# Fitting a minibinder to a nonpolar helical surface

A surface rich in alanine and other nonpolar residues poses a problem of recognition. Burying it is favorable, but hydrocarbon contacts have little directionality, so a partner must find its orientation through shape and whatever polar groups lie nearby. The target here, a C_GCAxxG_C_C family protein from a Myxococcales bacterium, presents such a surface.

Target sequence: MGASSQRRIEVPVIRVATCGNVHVVHQLQVPDFEYAKAECAAFHRLAGQWGSASILMMFDKLLPLATPDVRAVYRHTVDNGPPINAWCGVVGGAMGMAASIATHIAAQVFSRQQVPMRVFRTIPQAAAWLTGTCETHCSDDELVAAATELRQS

Starting minibinder, 77 residues: SLIIGDLENARVQIDVRYGVKDGEKYVEVKVYIDGKLKQYYYVDSDDAREIFELLVPMLAKFVEENKDEKMVLVVEE

A model of the two together, with the target as the first chain:
């Protein structure tokens, strides 16, 4: 009988670091379902520790929109998880900028919460905005260092 | 202008504009829900035209995937 349909699901390696209450992500590829669950779980743990958390996400290259089921994982986290104080993206080109805007429209159109968000060309610009926009439990220099180290790993 | 979806019956309206203001190229995005402005994005940069040309198909795909949610995309240049 089809026991092979009962499967082992390996949690994918996620590229996440933390700096105070900031969840730092280096997004190398379009998240699949398992990656999205793992990333949301990591955010949940950080935000649970601090009561809320912010996100700094870095893109190296062009990424299309995640599939609807993956987007639903992130929407569930926004709607039912710990508060997100702010989100910012670091993108190096026009496709990254477009994808970030499209992703955030898609994530928030059905959301009941509004999250402040911006997109920047550089890590220092994103860090300065984030630490200036909401309470962070790290300095912008610490955040720049953490993000730079993650991006290089 | 380009319209994807049913503008007359829309609950969610996404307006995307490319323009030039005071010599600066820009992309502006407004998201209205039930007639009330809920999201606003503005990018002024030398590559704004490229951002616009990439963003429109992404939003069109999103609107098409959510046809039952009474969405419309309005594109202006």
């Amino acid at each position: 009988m089809g026991a092979s349909s009962q499967r082992r699901i390996e949690v994918p390696v996620i590229r996440v670091a933390t700096c105070g209450n900031v969840h730092v992500v280096h997004q190398l590829q379009v998240p699949d379902f398992e990656y999205a669950k793992a990333e949301c779980a990591a955010f949940h743990r950080l935000a649970g520790q601090w009561g809320s958390a912010s996100i700094l996400m870095m893109f190296d290259k062009l990424l299309p929109l995640a599939t609807p089921d993956v987007r639903a994982v992130y929407r569930h986290t926004v709607d039912n998880g710990p508060p997100i104080n702010a989100w910012c993206g670091v993108v190096g080109g026009a496709m990254g900028m477009a994808a970030s805007i499209a992703t955030h429209i898609a994530a928030q159109v059905f959301s009941r919460q509004q999250v402040p968000m911006r997109v920047f060309r550089t890590i220092p610009q994103a860090a300065a905005w984030l630490t200036g926009t909401c309470e962070t439990h790290c300095s912008d220099d610490e955040l720049v260092a953490a993000a730079t180290e993650l991006r290089q790993s | 202008s380009l319209i994807i979806g049913d503008l007359e019956n829309a609950r969610v309206q996404i307006d995307v504009r490319y323009g030039v203001k005071d010599g600066e190229k820009y992309v502006e995005v407004k998201v209205y829900i039930d007639g009330k402005l809920k999201q606003y994005y503005y990018v002024d940069s030398d590559d704004a035209r490229e951002i616009f040309e990439l963003l429109v198909p992404m939003l069109a795909k999103f609107v098409e995937e959510n046809k039952d949610e009474k969405m419309v995309l309005v594109v202006e240049e």

All structures and binding effects described here are inferred by computation, not observed. Each mutant is made from, and compared with, the best design so far, called the incumbent. Changes are always in the binder.

## I51Y and N66F

This pair merits a look because it greatly impairs predicted binding. In the incumbent's helix, I51 rests against target A94, M97 and A98, and N66 against target F110. The mutant has no reliable pose. A tyrosine ring may be too large beside the alanines, but either change could be responsible.

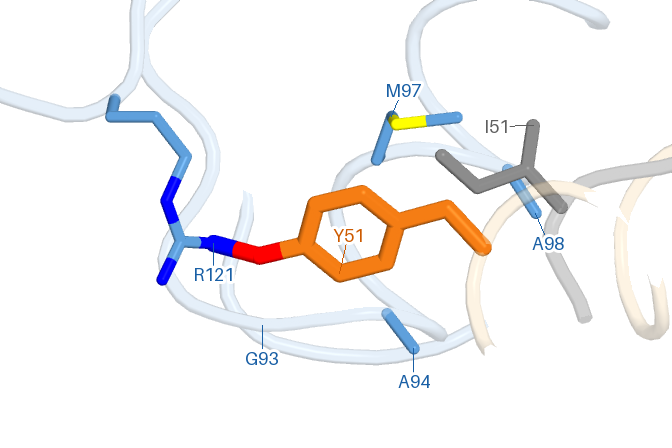
I51Y near target A94, M97 and A98, with the old side chain gray, the new one orange and target residues blue. Here and below, any dashes link polar atoms that lie close in one sampled model; the description keeps to bonds found in a majority of the models.

## S45D and F62Q

Against the incumbent, this mutant is predicted to be equivalent. Binder D45 forms a salt bridge with target R121, which serine only grazes. Binder Q62 trades the ring's packing on target A106, V109 and F110 for a hydrogen bond to the backbone of target A102. Polar gains may offset nonpolar losses, and neither change is kept.

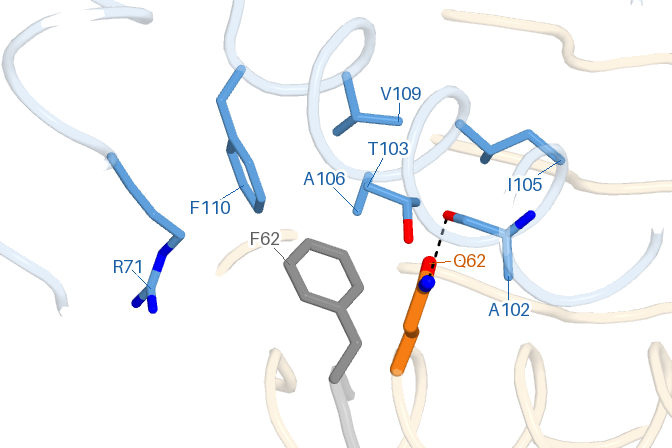
F62Q beside target A102, A106, V109 and F110.

## Y41I and M58Q

With these changes, the binder is expected to bind much as before. On strand 4, I41 retains tyrosine's contacts with target I101 and I105 and adds M117. In the helix, Q58 still meets target A102 but loses methionine's contacts with A98 and A99. The incumbent stays.

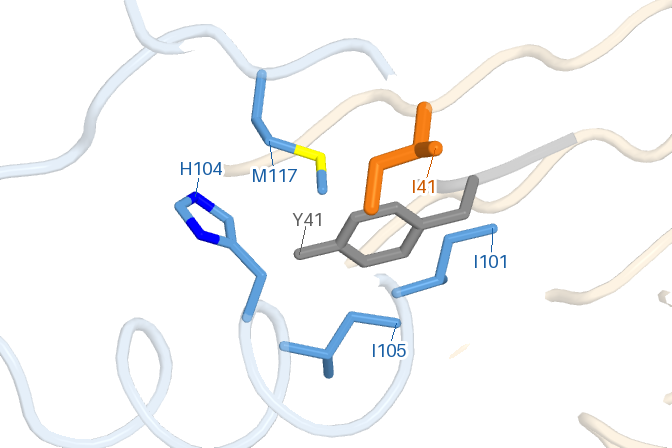
Y41I among target I101, I105 and M117.

## Y41Q and E50W

A binder carrying both changes is predicted to fall far short of the incumbent. Binder Y41 normally covers target I101 and I105, while E50 lies against target A94. No dependable pose emerges for the mutant, so lost aromatic packing and crowding by tryptophan remain conjectures.

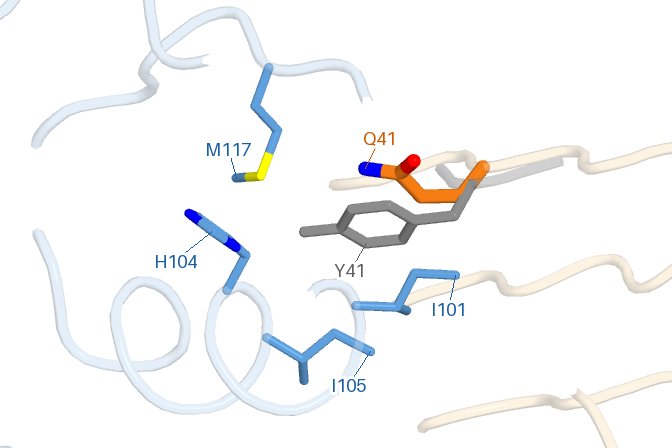
Y41Q, laid onto the earlier design's pose, near target I101 and I105.

## V12A and I33H

This mutant probably binds about equally well, according to the prediction. Shortening V12 nearly removes its contact with target V109, while binder position 33 only brushes that residue before and after. This small contact appears dispensable here, and the incumbent is unchanged.

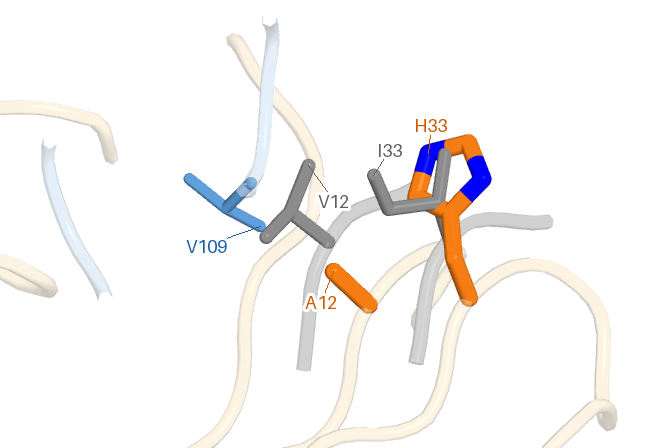
V12A and I33H beside target V109.

## E50Q and L55F

These changes deserve attention because they sharply weaken modelled binding. Binder E50 touches target A94, and L55 fits against target A98, I101 and A102. The mutant cannot be placed with confidence. Packing on alanines brings leucine close to the target backbone, perhaps leaving no room for a rigid ring, although E50Q may contribute.

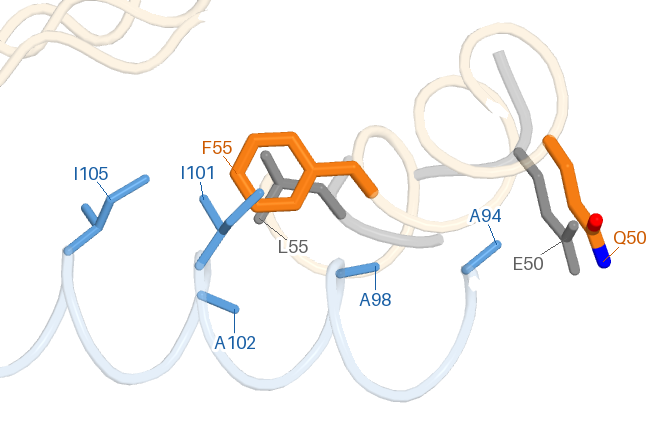
L55F and E50Q facing target A94, A98, I101 and A102.

## V12I and Y41R

Compared with the incumbent, predicted binding is stronger. Binder I12 maintains the contact with target V109. Where tyrosine meets target I101 and I105, R41 lies along H104 and I105 and hydrogen-bonds to Q108. Arginine's hydrocarbon stem and polar tip plausibly suit this mixed surface, though neither change is tested alone.

Elsewhere, binder I33 and K38 gain packing on target V109 and Q114 respectively, and binder Y42 gains a backbone hydrogen bond to target R118. This mutant becomes the incumbent.

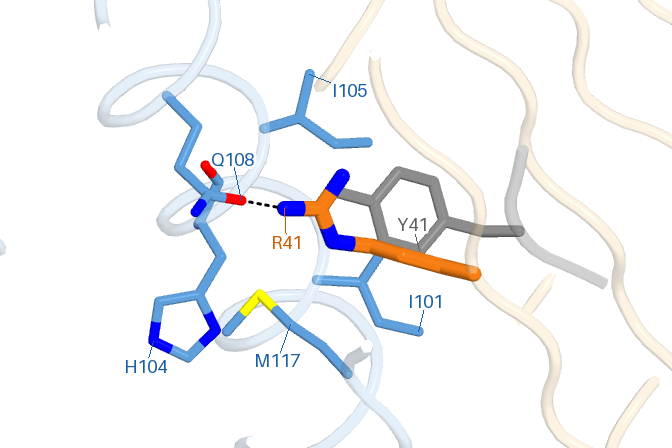
Y41R with target H104, I105 and Q108.

## D44E and L55A

With this pair, the binder may well bind far less avidly, the prediction suggests. Binder D44 scarcely reaches target R118, whereas L55 sits centrally against target A98, I101 and A102. The mutant lacks a trustworthy pose, but alanine would be expected to leave a gap where leucine packs.

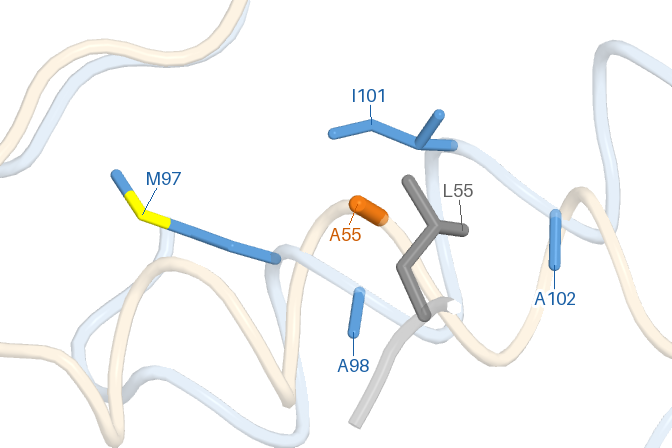
L55A, laid onto the earlier design's pose, opposite target A98, I101 and A102.

## I33E and D47L

With both changes included, predicted binding tracks the incumbent closely. Binder L47 exchanges a salt bridge to target R121 for packing on G93, A94 and R121. Neighboring binder D46 takes over the bridge, which may cushion the loss. Binder E33 largely gives up isoleucine's contact with target V109. Neither change is retained.

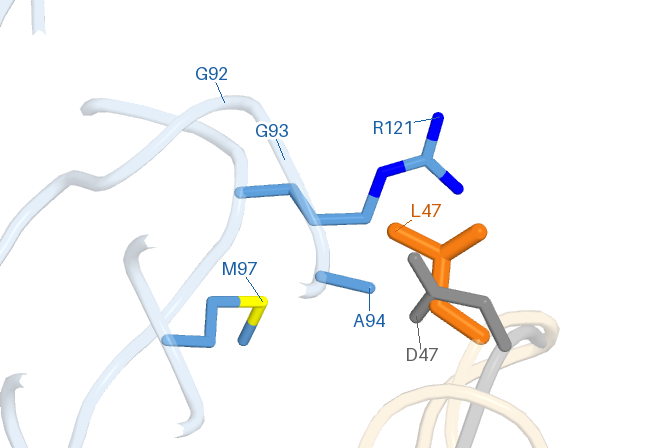
D47L near target G93, A94 and R121.

## R41L and F62L

This mutant probably binds much worse, as modelled. Binder L41 meets target I101 and M117 instead of H104 and I105, and cannot supply the hydrogen bond to target Q108. Binder L62 keeps target A106 but loses V109, as does binder I33. Losses on both the sheet and the helix may add up.

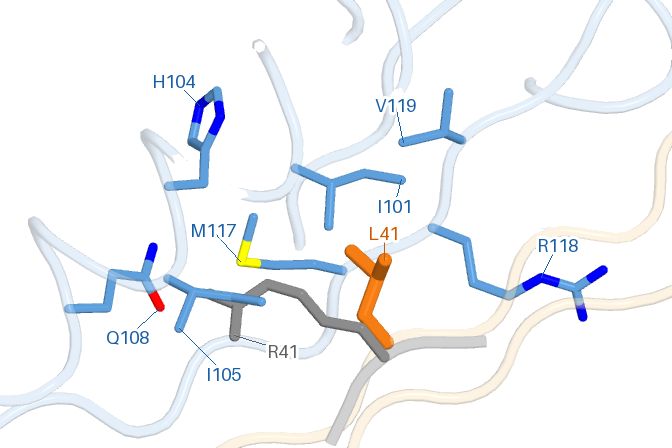
R41L among target I101, H104, Q108 and M117.

## I12E and R41M

This combination is of interest because it impairs computed binding. The binder adopts a different pose: position 12 moves from target V109 to A94, and M41 only skims target L65, abandoning arginine's partners. Placing a charge beside valine while removing a hydrogen-bond donor may disfavor the earlier arrangement.

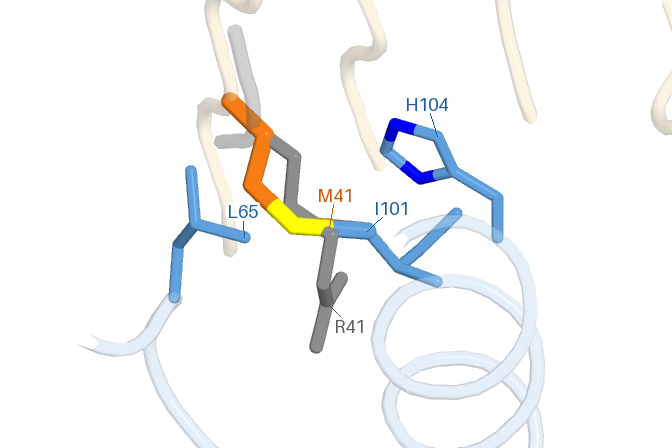
R41M, with the old binder laid onto the new pose, near target L65, I101 and H104.

## R11K and D44E

Set against the incumbent, this mutant is predicted to bind far more strongly. Binder R11 and D44 only graze target F110 and R118 respectively, and neither replacement makes a persistent contact, so their own contacts do not explain the gain.

Elsewhere, binder I14 reaches target I105, binder K38 forms a backbone hydrogen bond with target Q114, and binder Q39 bonds to the backbone of target H104. Binder R41 lets go of target I105 and Q108. Both changes are carried forward.

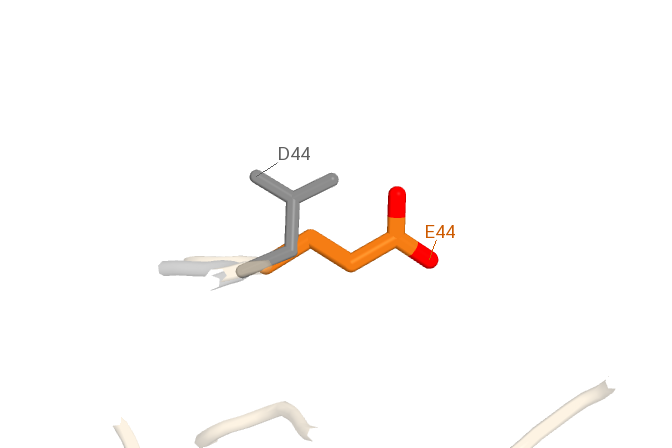
D44E, with the old binder laid onto the new pose and no target residue close enough to draw.

## R41T and M58N

With these changes, much less avid binding is expected. In the new incumbent, R41 rests on target I101 and hydrogen-bonds to H104, while M58 spans target L62, P64, A99 and A102. Threonine hardly reaches the target, and asparagine retains only A102. Both replacements may simply be too short.

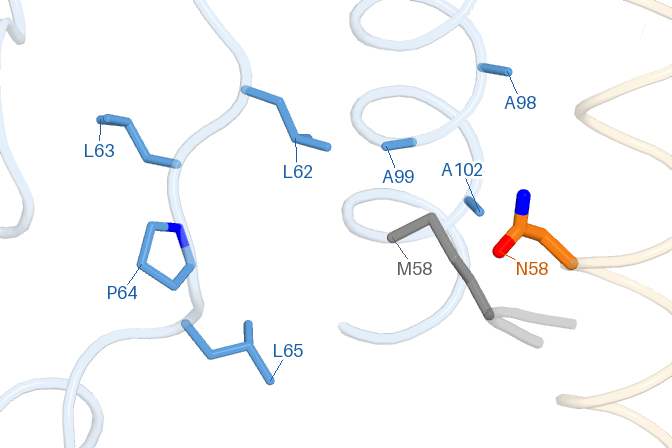
M58N facing target L62, P64, A99 and A102.

## M58Y and E65Y

A binder with both tyrosines is predicted to underperform the incumbent by a wide margin. Binder Y58 trades target P64 and A99 for L65. Binder Y65 also settles on target L65, forfeiting glutamate's packing on target P68 and its salt bridge to R71. Added aromatic surface seems a poor substitute for flexibility and charge pairing.

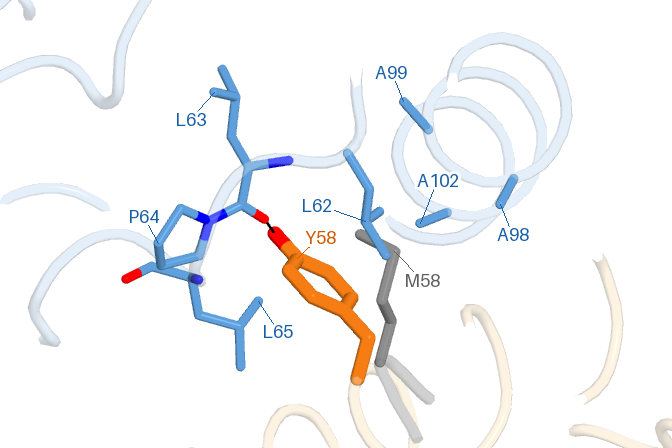
M58Y beside target L62, L65 and A102.

## V20E and I33D

By prediction, this mutant probably binds worse. Binder position 20 has no lasting target contact in either form, while D33 loses isoleucine's packing on target V109. Histidine and glutamate are tolerated there in earlier designs, so aspartate's poor strand propensity may matter more than polarity. An effect of V20E cannot be excluded.

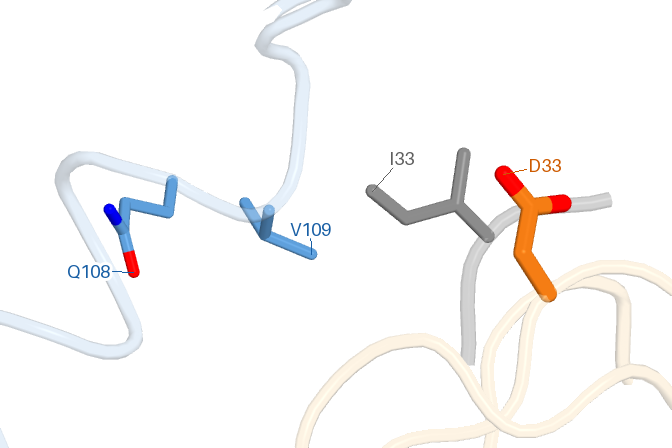
I33D near target Q108 and V109.

## E50L and L54F

This pair is worth examining because it severely impairs predicted binding. Both positions keep their partners: target A94 for position 50, and target A94 and M95 for position 54. However, binder K38, R41 and S45 lose hydrogen bonds to target Q114, H104 and R121 respectively. Altered bulk on the helix may shift the sheet out of alignment.

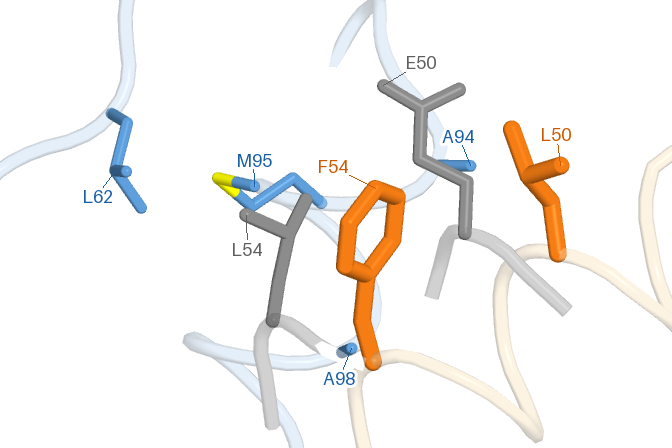
L54F and E50L against target A94 and M95.

## What the target asks of a binder

The best design combines R11K, V12I, Y41R and D44E, and is predicted to bind far better than the start.

Final sequence: SLIIGDLENAKIQIDVRYGVKDGEKYVEVKVYIDGKLKQYRYVESDDAREIFELLVPMLAKFVEENKDEKMVLVVEE

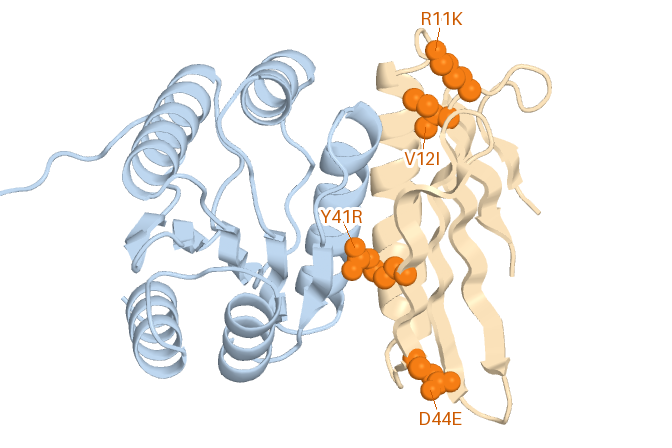
The final complex, with the target pale blue, the binder pale orange and the side chains that differ from the start as orange spheres.

The predictions favor an aliphatic helical face, with binder I51, L54, L55, M58 and L59 covering the target's alanine-rich stretch from A94 to I105. Beside it, branched side chains at binder positions 12, 14, 29, 31 and 33 cover target I105 and V109.

Around this core, they favor polar partners: a long arginine at binder position 41 near target H104, backbone-mediated hydrogen bonds at positions 38 and 39, and carboxylates facing target R71 and R121. Some latitude exists, since mutants with glutamine at binder position 58 or 62 hold level with the start.

The changes to avoid, each judged only as part of a pair, are aromatic bulk at binder positions 51, 54, 55 and 58, marked shortening at 55 or 58, aspartate at 33, and replacement of E50 or R41. Overall, the predictions favor closely fitted nonpolar side chains, bordered by hydrogen bonds and salt bridges, over larger hydrophobic ones.